How does a small helical protein hold on to a surface crowded with lysines? Each lysine offers a positive charge at the end of a flexible hydrocarbon stem, so a binder can pair with the tip or lie against the stem, and it must displace water to do either. That is the problem posed by our target, a zinc resistance-associated protein from Pseudoalteromonas, or possibly one domain of it.

Here is the target: MKVTSTLSTLALTGTLLFASLAQAGQGHHDKHFLLTEKAVKKLSLSQDQQDKIAQILEQKKSAMKALKASRAEYKDDFKALMENDYFDEQQAKALIAKSSEAKGEALLAKLKSKHQIRQVLNQEQRDKLQKIAHHKMKKHH

And here is our starting minibinder, 84 residues long: SMPDAIVEYLEDKFAELAKMEFKLQDQQDLEAIVVGIINSIKKVLKDNAGTIDFDLADDLQVFVDELSEVLDEVESMIYLIEHD

Modelled complex:
Amino acid sequence: MKVTSTLSTLALTGTLLFASLAQAGQGHHDKHFLLTEKAVKKLSLSQDQQDKIAQILEQKKSAMKALKASRAEYKDDFKALMENDYFDEQQAKALIAKSSEAKGEALLAKLKSKHQIRQVLNQEQRDKLQKIAHHKMKKHH
Amino acid sequence: SMPDAIVEYLEDKFAELAKMEFKLQDQQDLEAIVVGIINSIKKVLKDNAGTIDFDLADDLQVFVDELSEVLDEVESMIYLIEHD
């Protein structure tokens, strides 16, 4: 029995899953919890606030899509690196650096989006949102 | 494949949540499934750190990060339901 067949399936589909999530986001509404009916009511979000939050989330989606496209450009290069009979250390370092930079840019897009959403909210709304965050932290002892 | 089925399931669940009043049990079921998947992938990454291809490990970590965002949203919705 090979543990590797399950691992290979999971690992192979990680790439497909990432692509599927990005593609679904292009064609369908991903409903961020802040734009759900319950959250809009609980936080008393105005229509103007909802529109601004939706715009911020769309900008994040576009940035993540651009980063994904950039990432796909070098993935074949990693495969080619491992298929060579000799190990090209210079190319390996360059590809690792590009992968690390793309991950940093993805985190930056996420942080920027969260910060921009906070600027849309008033202090009372921010306090309510902060209580949700503290609850989640307590749940993860 | 299993991760494709999981993505399709999560996409369908999100679409359903957009159309329905959120029920606590449905969100708790989704939370448990997403947590289980995250933990399974993290275990795969840990147990195979010396043997897994870098490209593949990178894709799995991206997937964990995306699922963690889904988990944060589900847990936020559970909080809103519980404190309604």
């Amino acid at each position: 029995m090979k543990v590797t067949s399950t691992l290979s399936t999971l690992a192979l589909t990680g790439t497909l899953l990432f692509a599927s999530l990005a593609q679904a986001g292009q064609g369908h509404h991903d409903k961020h919890f802040l734009l759900t009916e319950k959250a809009v009511k609980k936080l008393s979000l105005s229509q103007d606030q909802q529109d601004k939050i939706a715009q911020i989330l769309e900008q994040k989606k576009s940035a993540m899509k651009a980063l994904k496209a950039s990432r796909a450009e070098y993935k074949d290069d990693f495969k080619a690196l491992m298929e060579n009979d000799y190990f090209d250390e210079q190319q390996a370092k360059a590809l690792i650096a590009k992968s690390s930079e793309a991950k940093g840019e993805a985190l930056l897009a996420k942080l920027k989006s969260k910060h921009q959403i906070r600027q849309v909210l008033n202090q009372e709304q921010r306090d309510k949102l902060q209580k949700i965050a503290h609850h989640k932290m307590k749940k993860h002892h | 494949s299993m991760p494709d089925a999981i993505v399709e399931y999560l996409e369908d669940k999100f679409a359903e949540l957009a159309k329905m009043e959120f029920k606590l049990q449905d969100q708790q079921d989704l939370e448990a499934i997403v947590v289980g998947i995250i933990n399974s992938i993290k275990k795969v990454l840990k147990d195979n750190a010396g043997t897994i291809d870098f490209d593949l490990a990178d894709d799995l970590q991206v997937f964990v990060d995306e699922l963690s965002e889904v988990l944060d949203e589900v847990e936020s919705m559970i909080y809103l339901i519980e404190h309604d």

All the structures and binding effects come from computation, not from measurement. Each mutant is made from the best design so far and compared with it.

## Mutant 1: L80D

We begin in the binder's third helix, where L80 rests against target F33, K38, A39 and K42. With L80D, predicted binding goes sharply downward.

The mutant cannot be placed on the target with confidence. Aspartate probably pays heavily to shed its water in a spot that suits a hydrocarbon, even with lysines nearby. We keep leucine.

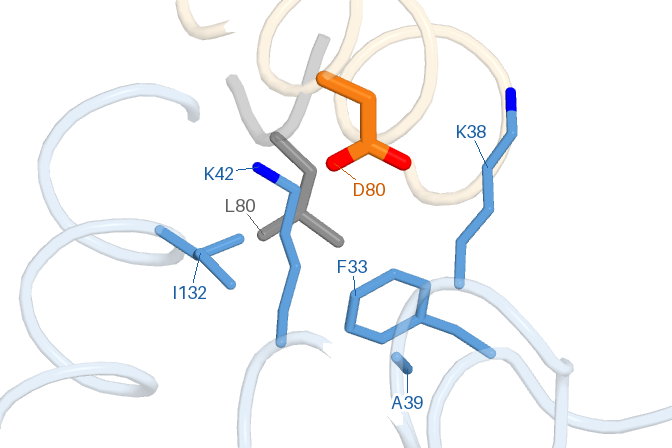
L80D, with the old side chain gray, the new one orange, and target F33, K38, A39, K42 and I132 blue. Each close-up shows one of several predicted models, with close polar atoms joined by dashes; a bond that most other predictions lack is treated as absent in the text.

## Mutant 2: A15L/E73N

Binder A15, in the first helix, has no steady partner, while E73, in the third, leans on target H32 and F33. After A15L/E73N, the predicted affinity is far higher.

The binder shifts position. L15 meets target K31, and N73 keeps the old contacts while hydrogen bonding to the backbone of target K31 and F33. A closer fit may explain the gain, but we cannot divide the credit. Both substitutions go forward.

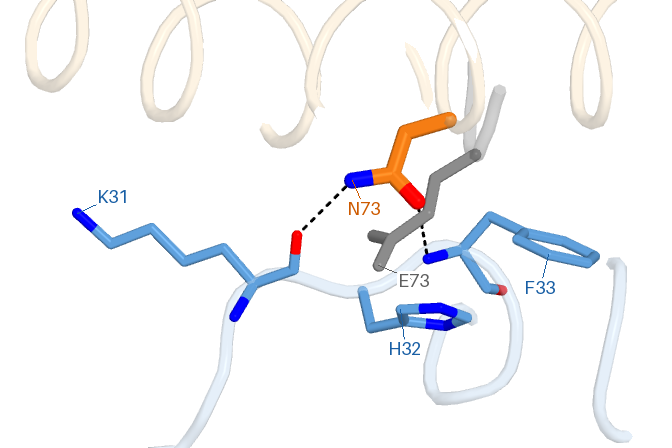
E73N beside target K31, H32 and F33.

## Mutant 3: D12W

In the binder's first helix, D12 forms a salt bridge with target K31. Computed affinity after D12W is essentially unchanged.

Tryptophan lies against target Q23, H29 and K31, so the added surface may simply offset the lost charge pair. D12 stays.

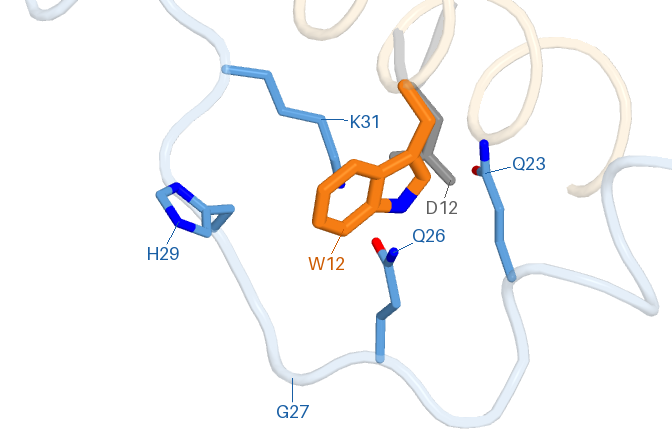
D12W near target Q23, Q26, G27, H29 and K31, with the old binder overlaid on the new pose.

## Mutant 4: M20G

M20 sits in a binder loop and makes no lasting contact with the target. With M20G installed, we expect a superior binder.

Glycine has no steady contact in this model either, but binder F14 now reaches target K31 and H32. Perhaps a more flexible loop lets the first helix settle differently. We carry G20 forward.

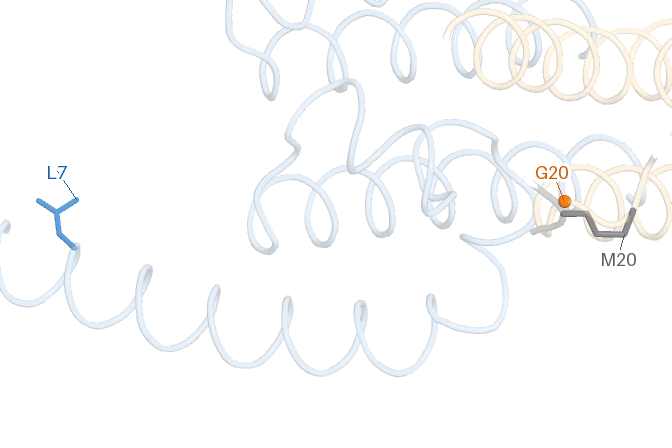
M20G, shown with target L7.

## Mutant 5: E31K

The binder's E31, in its second helix, pairs with target K139. Reverse that charge with E31K, and predicted binding moves in neither direction.

The new lysine only grazes K139. Elsewhere, binder N73 gains contact with target F33, and binder F14 leaves target K31 and H32. The salt bridge seems dispensable, but with nothing gained we keep E31.

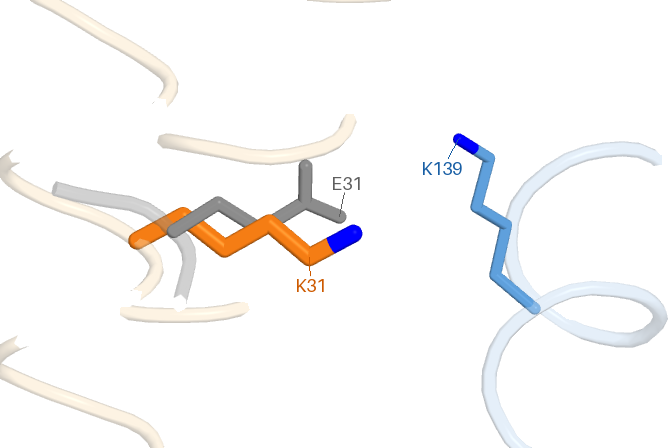
Binder substitution E31K beside target K139.

## Mutant 6: H83D

At the end of the binder's third helix, H83 makes a backbone hydrogen bond with target K42. After H83D, the modelled affinity is about the same.

Binder D83 and D84 both form salt bridges with K42, while binder F14 again loses its two contacts. Exposed charge pairs may add little because water already solvates them well. H83 remains.

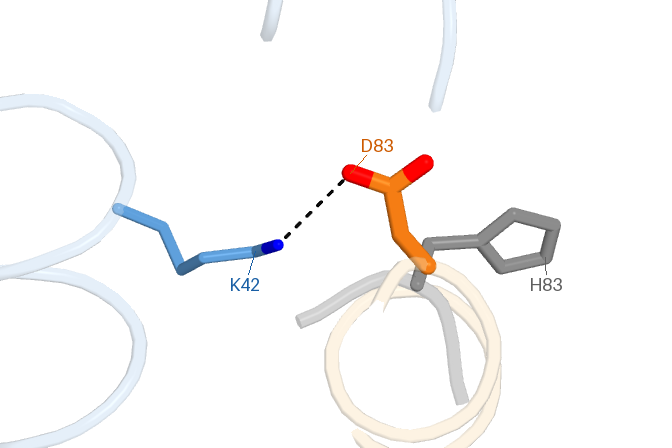
H83D and target K42, with the old binder overlaid on the new pose.

## Mutant 7: N73D

Binder N73 touches target H32 and hydrogen bonds to the backbone of target K31 and F33. Predicted affinity after N73D: much as before.

The pose shifts, those hydrogen bonds disappear, and binder D73 and M77 settle against F33. Binder H83 and D84 also lose their polar links to the target. Apparently this alternative arrangement serves about as well. We retain N73.

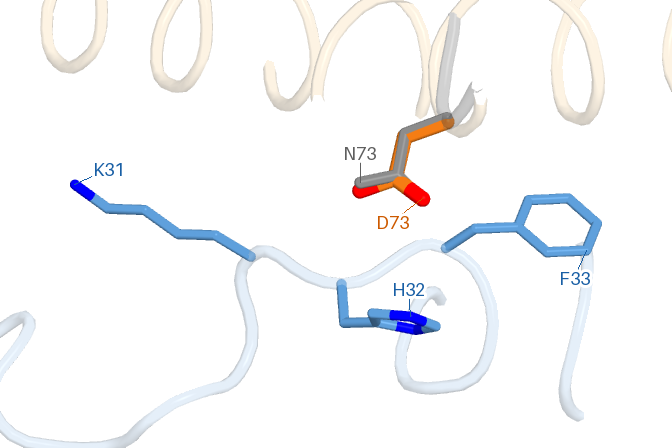
N73D with target K31, H32 and F33, the old binder overlaid on the new pose.

## Mutant 8: A18S/F22P/D55L

Binder A18, in the first helix, touches target T36. Loop residue F22 has no regular partner, and D55, in the third helix, lies against target K75. With A18S/F22P/D55L in place, the binder is predicted to be superior.

S18 still touches T36, P22 meets target K38, and L55 spreads across target K75, F78 and K79. Binder E21 also gains a salt bridge with K38, although F14 and I81 give up contacts. Leucine plausibly suits the aromatic ring and lysine stems, and proline may organize the loop, but neither is tested alone. All three go forward.

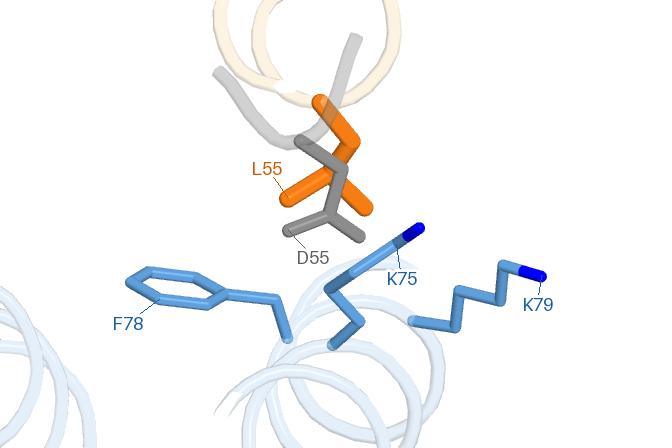
D55L beside target K75, F78 and K79.

## Mutant 9: E66D

Midway along the binder's third helix, E66 pairs with target K68. E66D sends computed binding neither up nor down.

The shorter acid still reaches the lysine, which probably explains the tie. We keep E66.

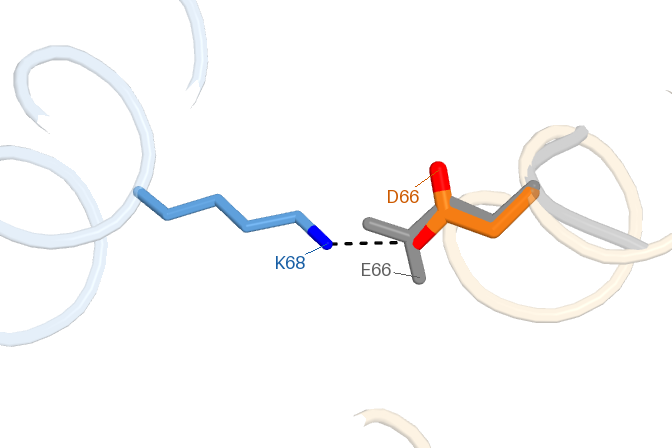
E66D and target K68, with the old binder overlaid on the new pose.

## Mutant 10: E69D

One turn along, binder E69 forms a salt bridge with target K60. After E69D, the expected affinity is about the same.

Aspartate merely brushes target K60 and K110. Perhaps a nearby negative charge is enough, or this bridge contributes little. E69 stays.

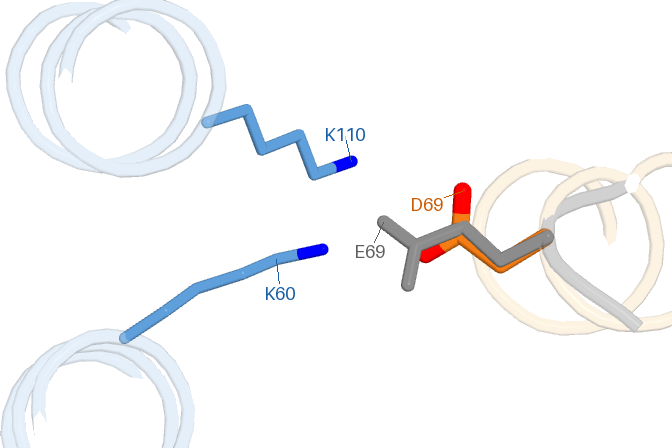
E69D with target K60 and K110.

## Mutant 11: E21R/D58V/E69R

These binder acids all form salt bridges: E21 in the loop with target K38, and along the third helix, D58 with target R71 and K103, and E69 with target K60. Predicted affinity after E21R/D58V/E69R is greatly reduced.

Neither arginine finds a steady partner, and valine only skims target Y74. Removing three acids and adding two positive charges probably undermines attraction to this basic surface, though no single substitution can take the blame. We keep the acids.

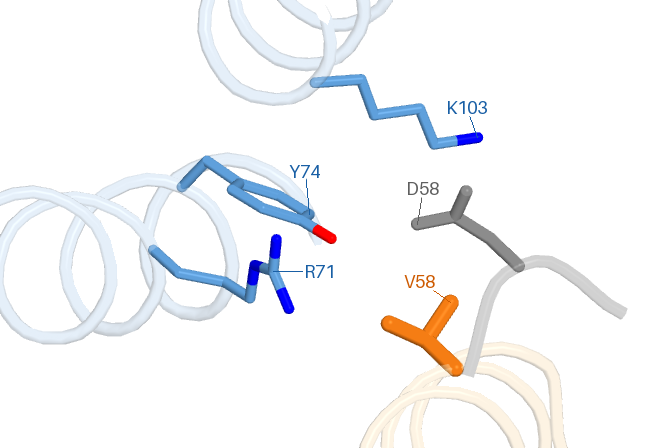
D58V with target R71, Y74 and K103.

## Mutant 12: E8D/D58L/L80I

Binder E8, in the first helix, hardly reaches target K31. D58 bridges target R71 and K103, and L80 nestles among target F33, K38, A39, K42 and I132. With E8D/D58L/L80I installed, we expect an inferior binder.

D8 remains marginal and I80 keeps the same neighbours, but L58 has no stable contact. Losing the D58 bridges is the likeliest cause, although isoleucine's branching could also matter. None of these is kept.

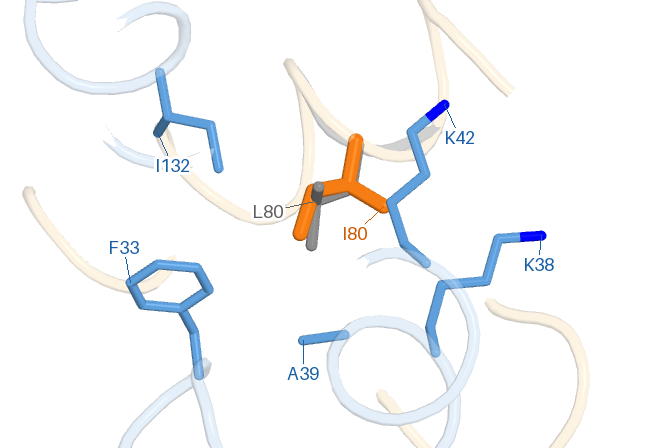
L80I among target F33, K38, A39, K42 and I132, with the old binder overlaid on the new pose.

## Mutant 13: G36S/E66D

G36, in the binder's second helix, has no consistent target contact, while E66 pairs with target K68. For G36S/E66D, predicted binding holds level.

Serine finds no partner and aspartate preserves the bridge, so the target probably sees little difference. We adopt neither.

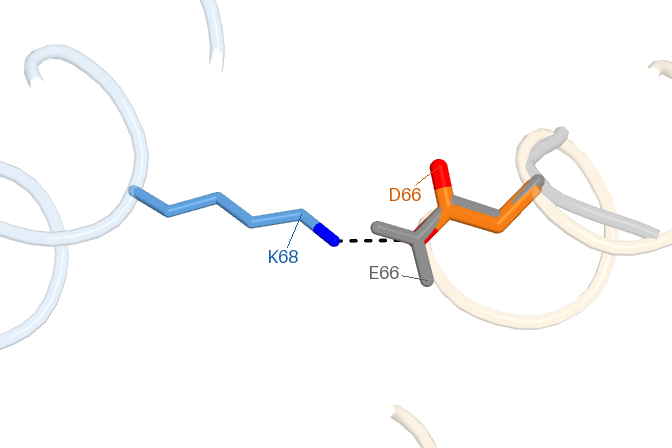
E66D beside target K68.

## Mutant 14: L17E/A32S/L80F

Binder L17 and A32, in the first and second helices, lack steady target contacts, while L80 occupies its patch around target F33. After L17E/A32S/L80F, the computed affinity is about the same.

E17 and S32 remain uninvolved. Phenylalanine keeps target F33, A39, K42 and I132 and trades K38 for L43, while binder D72 gains polar links to target K136. The patch seems to accept a larger hydrophobic group, at least in this combination. The best design so far stands.

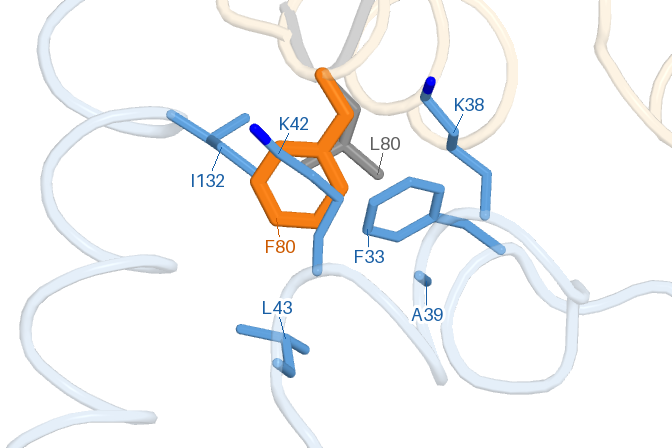
L80F among target F33, K38, A39, K42, L43 and I132.

## Mutant 15: D12N

We return to binder D12 and its salt bridge with target K31. Modelled affinity after D12N: effectively unchanged.

Asparagine makes only a glancing contact with K31, and binder L55 loses touch with target K79. Together with D12W, this suggests the charge here is optional. We keep D12.

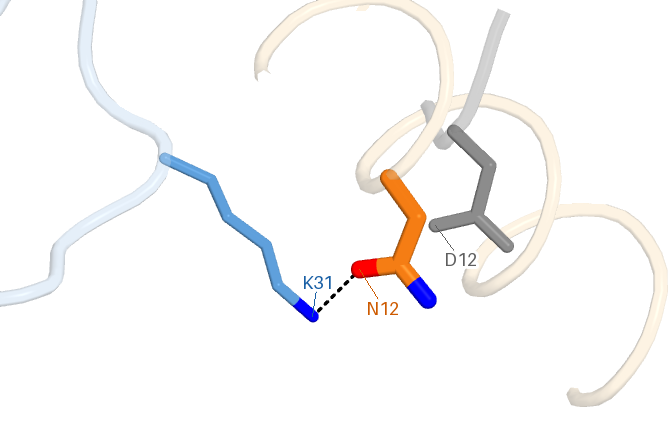
D12N beside target K31.

## Mutant 16: E66P

Binder E66, the partner of target K68, now becomes proline. With E66P installed, the prediction is an equivalent binder.

Proline makes no steady contact, but binder D65 picks up a salt bridge with target K110, which may compensate. Proline usually strains a helix, and the contacts do not explain why no such cost appears. E66 stays.

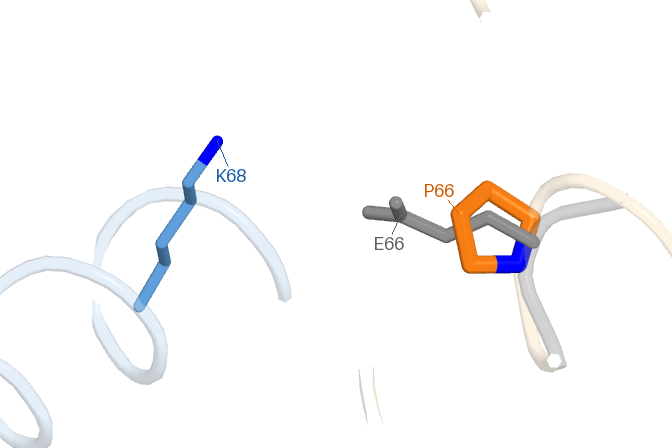
E66P beside target K68.

## What this target wants

The best design overall carries A15L/A18S/M20G/F22P/D55L/E73N and is predicted to bind far better than the start.

Its sequence is: SMPDAIVEYLEDKFLELSKGEPKLQDQQDLEAIVVGIINSIKKVLKDNAGTIDFLLADDLQVFVDELSEVLDNVESMIYLIEHD

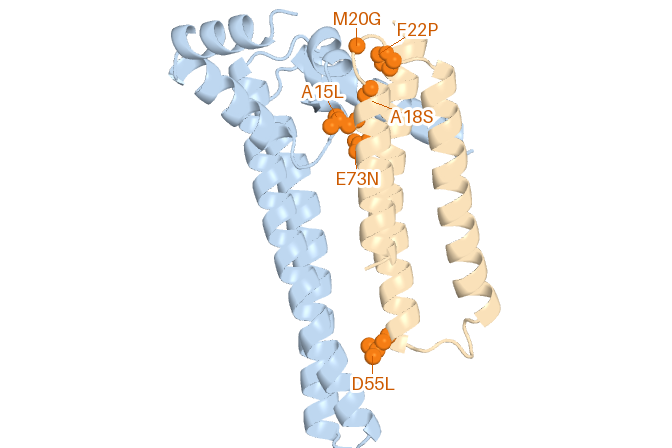
The whole final complex, with the target pale blue, the binder pale orange, and side chains that differ from the start as orange spheres.

The binder's third helix carries most of the modelled interface, and the predictions favor hydrophobic side chains near both ends. Position 80 suits leucine, or apparently phenylalanine, against target F33, A39 and I132. Leucine at 55, introduced with other substitutions, covers target F78 and the neighbouring lysines. Binder S76, M77 and Y79 also line the interface but are untested.

Near target residues 31 to 38, the predictions favor glycine at binder position 20, the pair L15 and N73, and S18 and P22 in company with L55. Aspartate serves about equally well at 73.

Along the middle of the third helix, they favor acids facing the target's basic residues, probably most of all binder D58 opposite target R71 and K103. The salt bridges at binder positions 12, 31, 66 and 69 can each be given up with little predicted cost. What the predictions warn against is placing aspartate at 80, combining a hydrophobic residue at 58 with the other changes tried here, or turning several target-facing acids into neutral and positive residues at once.